Scientist: A methionine on a helix of our target, the RelE toxin of the gammaproteobacterial RelE/RelB system, has three aromatic side chains of a nanobody gathered around it.

The target is: MITVAETGPFQKKIATLLSLEERMELISYLAEHPNSGVLIQGSGGIRKLRWARQDSGKRSGIRVIYYFHSDMMPLYLLAAFGKNEKANISAKEKQLLAKAVEELVQFWRKRDEQCLH

The starting nanobody is: QWQLVESGGGLVQAGGSLRLSCTASYFTGVISYMGWYRQTAGNEREWVAFIVSGGQQYYADSVKGRFTISRDNAKNTVYLQMNSLKPEDTAVYYCATSDFLMKLHVTYWGQGTPVTVSS

The predicted pose of the binder on its target:
Amino acid sequence: MITVAETGPFQKKIATLLSLEERMELISYLAEHPNSGVLIQGSGGIRKLRWARQDSGKRSGIRVIYYFHSDMMPLYLLAAFGKNEKANISAKEKQLLAKAVEELVQFWRKRDEQCLH
Amino acid sequence: QWQLVESGGGLVQAGGSLRLSCTASYFTGVISYMGWYRQTAGNEREWVAFIVSGGQQYYADSVKGRFTISRDNAKNTVYLQMNSLKPEDTAVYYCATSDFLMKLHVTYWGQGTPVTVSS
């Protein structure tokens, strides 16, 4: 099972989009299917997953932006948004996500070094 | 490096009871939630019961009234008391715990403990 890490921005946004139960289902799904999201070109491993809400008759689905490289490190949940909120991520958003990934990789590496003590 | 140690699985007759436990060792943050998922062969893993840091409990509809989740914060241990077991409860049960560390909410998984309920 892949370890799943939720970033601060993701945590804040997902609470407005999914119930706790729906969030638990999403985490479990990605832990089993880390490559299910479509790879965003030029992003170095960032993926976009379309996720249906349990009560999709009342609300549209959501998009989940995440980073997955390998089972050697966690899958990082970076962002989420409603389908009606925006159509695509912008070039600026791609740059911000790429920067966030760099920081998360550095954070994970630093945390791993500390855990060896 | 989290270690999740699960125990309490086994074979039991329908109507019987089992108590699962899961202990999280090497804990450096605040546990946001602890709980259980289960998986039958060929199916997606599904959540069963969770307890969050504030003590609120969540149960899947299929287990409400039969299963009780509890937590020993001093031991970082979660328990799942499973009563009135049915053959459809047969699955591998996975412990999951979330550590909130350095503004990350990180979910770790146990290895799984098999439960078989015979009719």

Colleague: Each binding outcome here, like each structure, comes from computation rather than measurement. Numbering runs sequentially along each chain, with no antibody scheme, and all edits are in the binder.

Scientist: What does K103V do in CDR3?

Colleague: Lys103 hydrogen-bonds through its backbone to target Gln11. With valine, the modelled interface deteriorates sharply, and no reliable pose emerges. A beta-branched side chain may disfavor the loop shape that presents this bond.

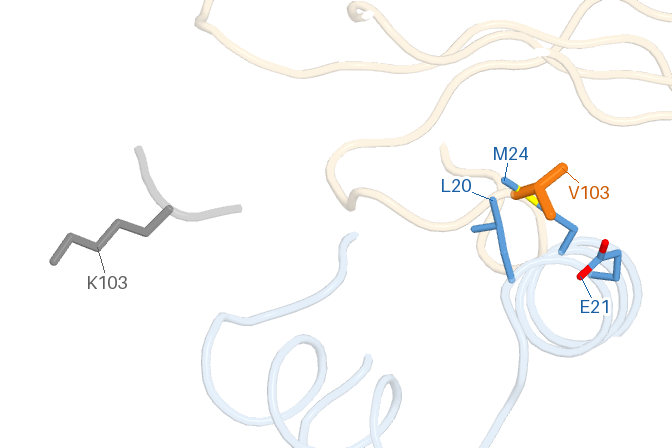
K103V is overlaid on the earlier pose, with the old side chain gray, the new one orange, and target Leu20, Glu21 and Met24 blue. In every panel, a dashed line is a polar contact in that particular model; some don't hold up in repeat predictions, and the text doesn't count them.

Scientist: And Y108F, further along that loop?

Colleague: Tyr108 rests against target Thr3. The predicted effect is strongly negative, leaving the binder's placement uncertain. Only a hydroxyl is removed, and the packing contact doesn't explain its importance.

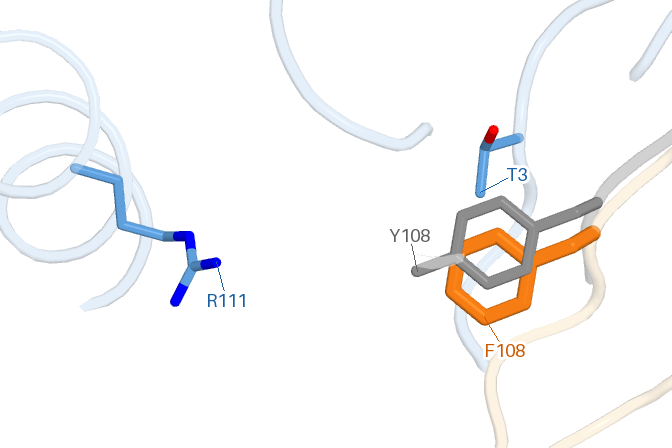
Y108F is shown with target Thr3 and Arg111.

Scientist: What about H105R?

Colleague: His105 in CDR3 pairs backbone to backbone with target Glu6 and lies against Glu6 and Gln11. The edit is predicted to improve binding and is carried forward. Arginine keeps those contacts and adds a salt bridge to Glu6, which probably outweighs repulsion from nearby target Arg23.

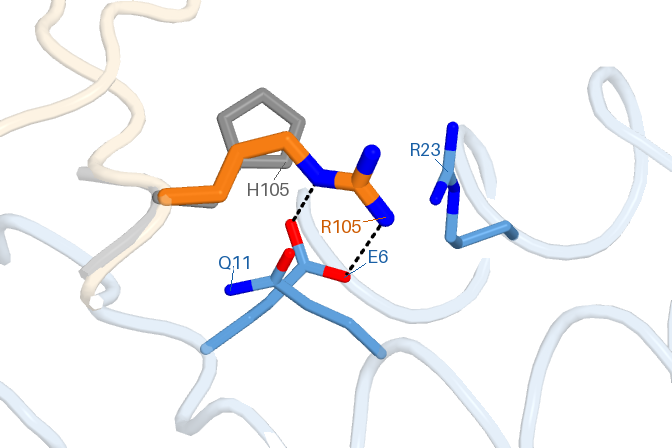
H105R is shown with target Glu6, Gln11 and Arg23.

Scientist: With that arginine in place, how does T107N fare?

Colleague: Thr107, also in CDR3, shares a backbone hydrogen bond with target Val4 and touches Ile27. The modelled interface deteriorates greatly. Yet asparagine retains both contacts, packs against Val4 and adds hydrogen bonds to target Glu6 and the Val4 backbone. Perhaps these fail to repay the cost of stripping water from an amide.

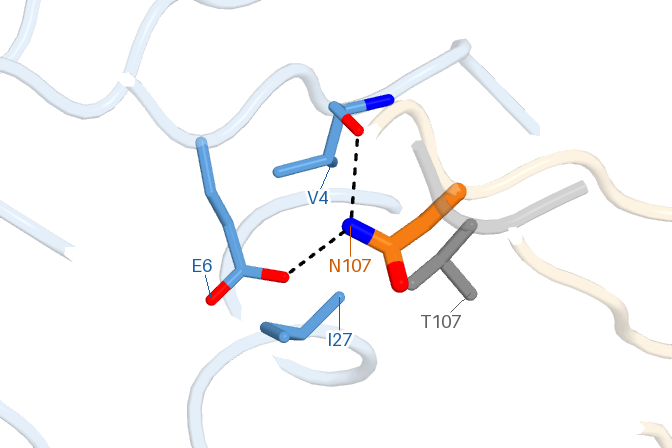
T107N appears beside target Val4, Glu6 and Ile27.

Scientist: And the longer amide, T107Q?

Colleague: This replaces the same threonine between target Val4 and Ile27, and is predicted to impair binding severely. There is no dependable pose to inspect, but glutamine may be too long for the space.

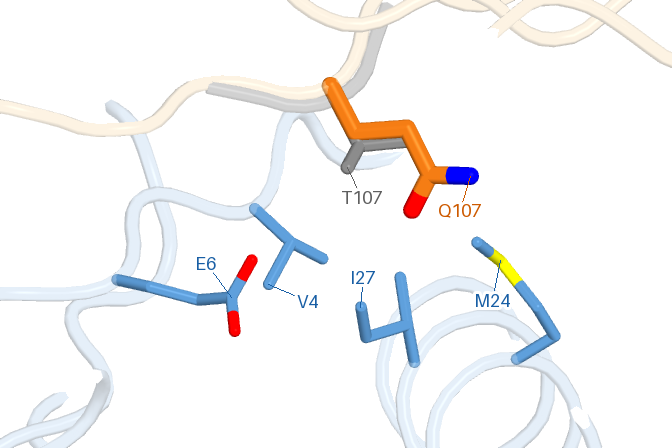
T107Q is overlaid on the earlier pose near target Val4, Glu6, Met24 and Ile27.

Scientist: What happens with R105G?

Colleague: Arg105 holds target Glu6 by both backbone pairing and a salt bridge. The predicted effect is very negative, and the binder cannot be placed with confidence. Glycine removes the charge and side-chain packing, and its flexibility may loosen the paired backbone too.

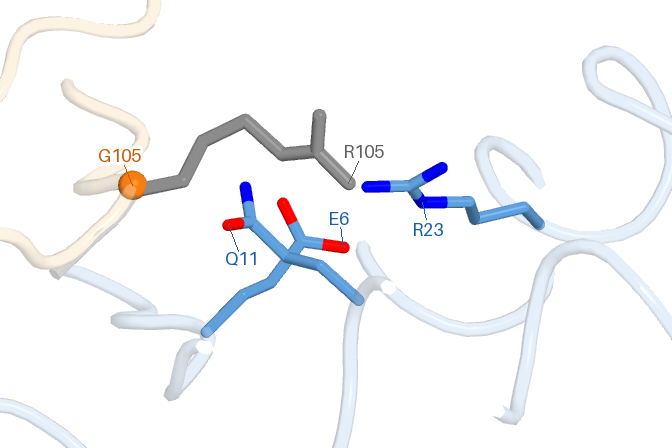
R105G is shown with target Glu6, Gln11 and Arg23.

Scientist: How about L101W in CDR3?

Colleague: Leu101 only grazes target Arg111 in the best design so far. With tryptophan the modelled interface improves, so the edit stays. The indole lies against target Phe107 and Arg111, suggesting that a broad ring covers a helical patch that leucine hardly reaches.

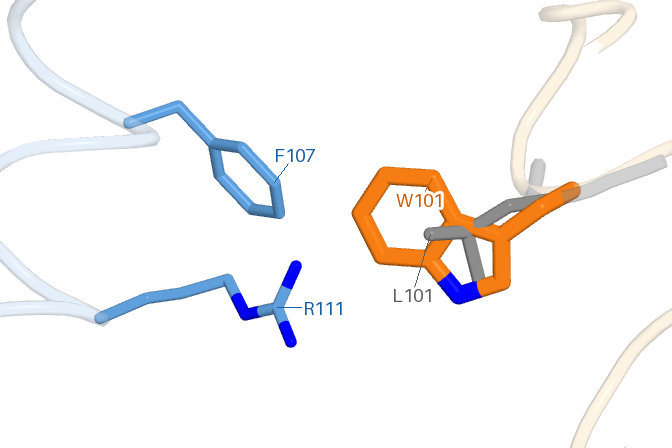
L101W appears beside target Phe107 and Arg111.

Scientist: What does tryptophan do in CDR2, as Y58W?

Colleague: Tyr58 sits against target Leu20 and Glu21. The edit is predicted to impair binding. Tryptophan keeps both contacts and hydrogen-bonds to Glu21, but binder Arg105 loses its contact with target Gln11. Extra bulk here may disturb the fit elsewhere.

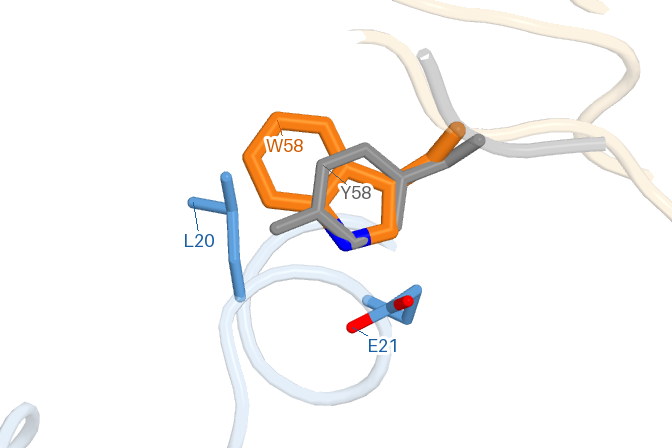
Y58W is shown with target Leu20 and Glu21.

Scientist: And T107V?

Colleague: Thr107, paired with target Val4 and touching Ile27, trades its hydroxyl for a methyl. The predicted effect is strongly negative. Valine preserves both contacts, so they don't explain the result, but its similar shape suggests that the hydroxyl matters.

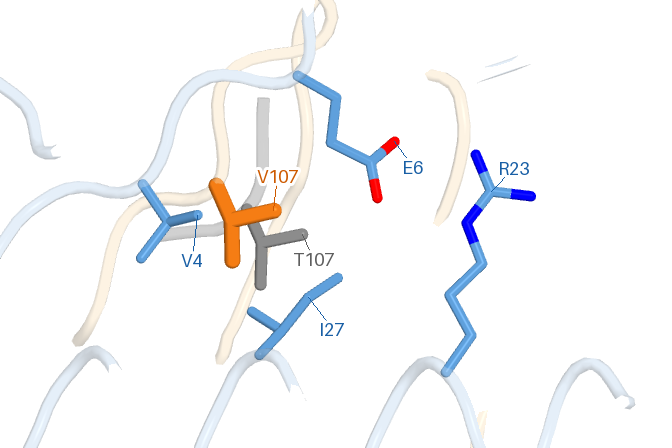
T107V appears among target Val4, Glu6, Arg23 and Ile27.

Scientist: What comes of F50L in CDR2?

Colleague: Phe50 leans on target Met24. The modelled interface deteriorates in this variant. Leucine touches target Leu20 as well as Met24, while binder Tyr58 loses contact with target Glu21. The flat ring may support this patch better than a branched chain.

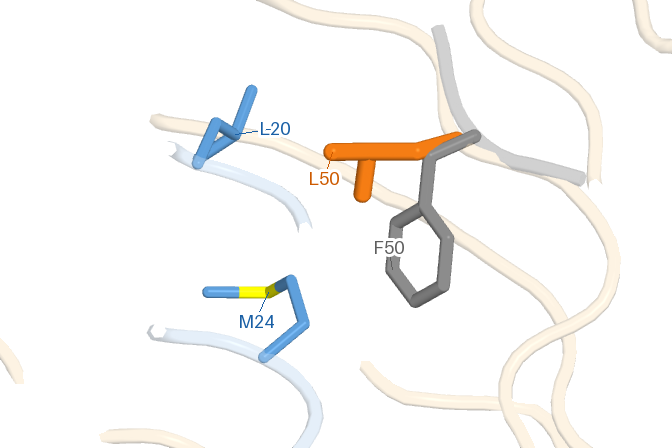
F50L is shown with target Leu20 and Met24.

Scientist: Suppose we introduce a charge with W101D?

Colleague: Trp101 covers target Phe107 and Arg111, and replacing it has a negative predicted effect. Aspartate forms a salt bridge with Arg111 but gives up Phe107, while binder Val106 gains contact with target Ala5. Broad packing seems worth more here than an ion pair.

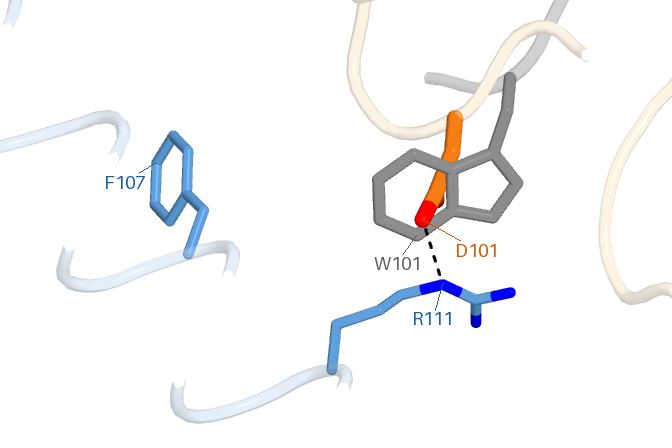
W101D appears beside target Phe107 and Arg111.

Scientist: What about Y58S?

Colleague: That removes the tyrosine ring lying on target Leu20 and Glu21. The predicted effect is positive, making this the best design so far. Serine merely brushes Glu21, and binder Leu104 gains contact with target Tyr76. Meanwhile binder Tyr37 loses its bond to the target Met24 backbone and its contact with Ser28, and binder Trp47 leaves target Glu21. A smaller residue may let the binder settle differently, consistent with the tryptophan result, though the contacts alone don't explain the gain.

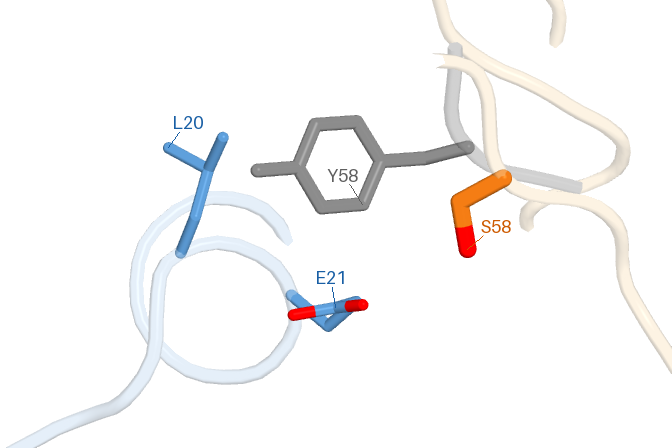
Y58S is shown with target Leu20 and Glu21.

Scientist: Building on that, what does S98N do?

Colleague: Ser98 in CDR3 makes only glancing contact with target Met24. The modelled interface deteriorates badly. Asparagine hydrogen-bonds to the backbone of target Ile2 and the pose shifts, so the new bond may come at the expense of the wider fit.

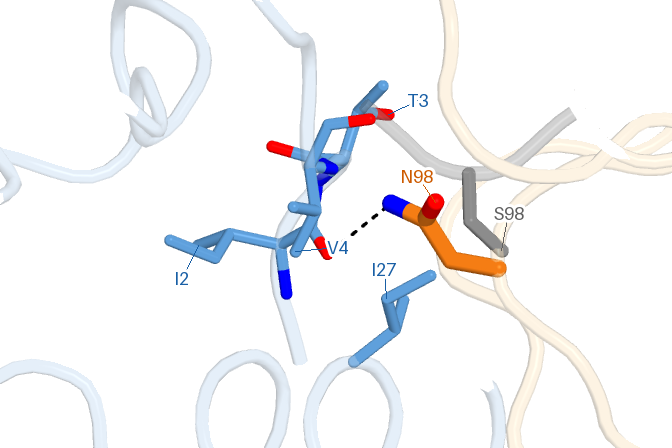
S98N is shown near target Ile2, Thr3, Val4 and Ile27, with the old binder overlaid on the new pose.

Scientist: And Y33W in CDR1?

Colleague: Tyr33 now nestles against target Leu20 and Met24. Tryptophan is predicted to impair binding greatly and yields no trustworthy pose. Its larger ring may not fit against this helix, and it lacks the tyrosine hydroxyl.

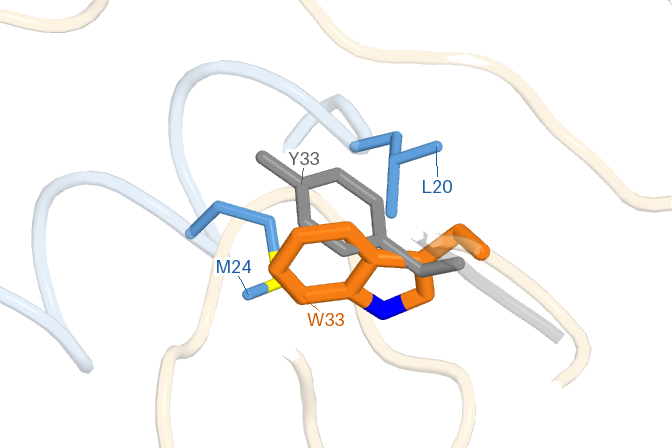
Y33W is overlaid on the earlier pose beside target Leu20 and Met24.

Scientist: How does R105G behave in the present background?

Colleague: Arg105 still pairs and forms a salt bridge with target Glu6, and also touches Gln11 and Arg23. Again the modelled interface deteriorates sharply, with no reliable placement. The edits at 101 and 58 apparently cannot make up for the missing side chain.

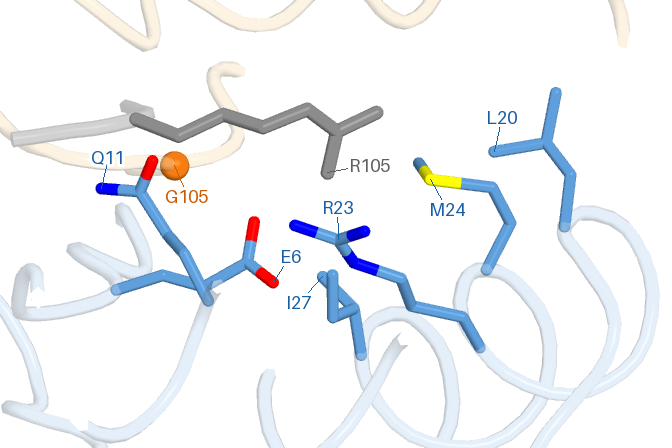
R105G is overlaid on the earlier pose, with target residues including Glu6, Gln11 and Arg23.

Scientist: What about Y33F?

Colleague: The tyrosine on target Leu20 and Met24 loses just its hydroxyl. The predicted effect is heavily negative. The binder adopts a different pose, with phenylalanine against target Met24 and Ile27. Together with Y33W, this suggests that an aromatic ring alone is insufficient.

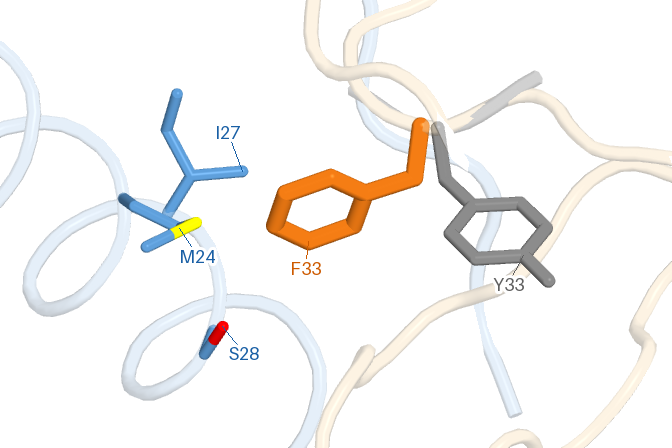
Y33F is shown near target Met24, Ile27 and Ser28, with the old binder overlaid on the new pose.

Scientist: And K103V on the best design so far?

Colleague: Lys103 still has its backbone bond to target Gln11. As before, valine is predicted to impair binding severely and leaves the pose unresolved. Seeing this in both backgrounds hints at a local requirement of the loop.

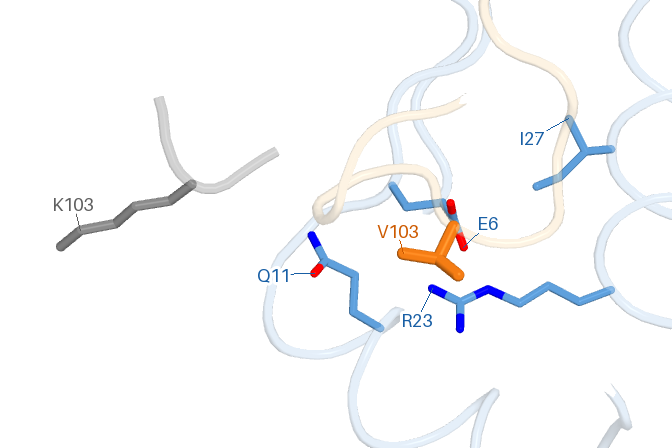
K103V is overlaid on the earlier pose near target Glu6, Gln11, Arg23 and Ile27.

Scientist: What does R105N do?

Colleague: It replaces the arginine that touches target Glu6, Gln11 and Arg23, and the modelled interface deteriorates greatly. Asparagine keeps the backbone pairing and the packing against Glu6 and Gln11, but offers Glu6 a neutral hydrogen bond instead of a salt bridge. Binder Tyr37 and Trp47 regain their lost contacts, while binder Trp2 loses target Thr3. Arginine's charge and reach probably both matter.

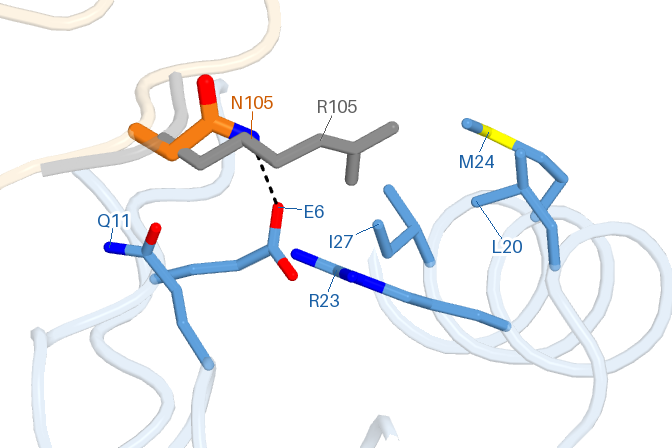
R105N is shown with target residues including Glu6, Gln11 and Arg23.

Scientist: And T107I?

Colleague: Thr107 still pairs with target Val4 and touches Ile27. Isoleucine has a strongly negative predicted effect, with no convincing pose. Every replacement tried here is larger, less polar or both, so the site seems to need threonine's compact shape together with its hydroxyl.

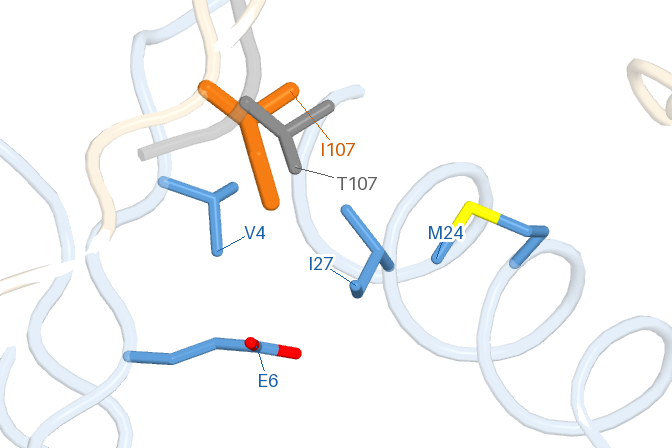
T107I is overlaid on the earlier pose near target Val4, Glu6, Met24 and Ile27.

Scientist: Which design ranks best overall?

Colleague: The variant carrying H105R, L101W and Y58S, whose modelled interface is confidently placed and improves greatly on the start.

Its sequence is: QWQLVESGGGLVQAGGSLRLSCTASYFTGVISYMGWYRQTAGNEREWVAFIVSGGQQSYADSVKGRFTISRDNAKNTVYLQMNSLKPEDTAVYYCATSDFWMKLRVTYWGQGTPVTVSS

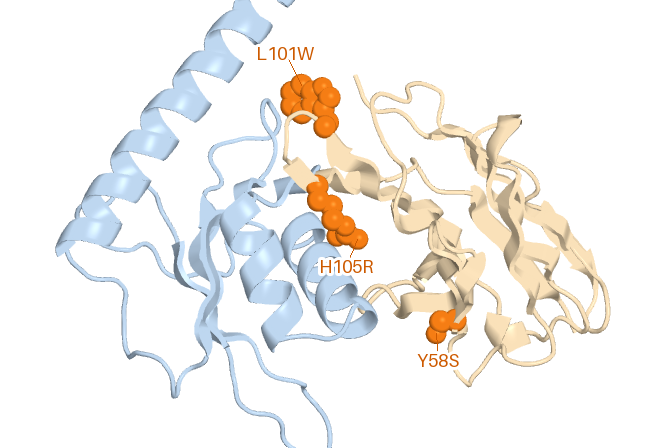
The final complex has the target in pale blue and the binder in pale orange, with the side chains changed by H105R, L101W and Y58S as orange spheres.

Scientist: So what does this target want from a binder?

Colleague: The predictions favor a CDR3 that runs along the target's N-terminal strand, pairing binder Arg105 with target Glu6 and binder Thr107 with target Val4. They prefer a long, positive side chain at 105, a compact hydroxyl-bearing one at 107, and a broad aromatic at 101 against target Phe107. Binder Lys103 and Tyr108 are best retained.

Facing the target helix that carries Leu20 and Met24, they favor tyrosine at binder position 33, phenylalanine at 50 and a small serine at 58. Binder Leu104 and framework residues such as Gln39 and Trp109 also make contacts, though no variant tests them.

The predictions argue against glycine or asparagine at 105, valine at 103, aspartate at 101, extra bulk at 33, 58, 98 or 107, and removing the hydroxyl at 33, 107 or 108. They also caution against judging an edit by an added hydrogen bond, since several variants gain one while the modelled interface deteriorates.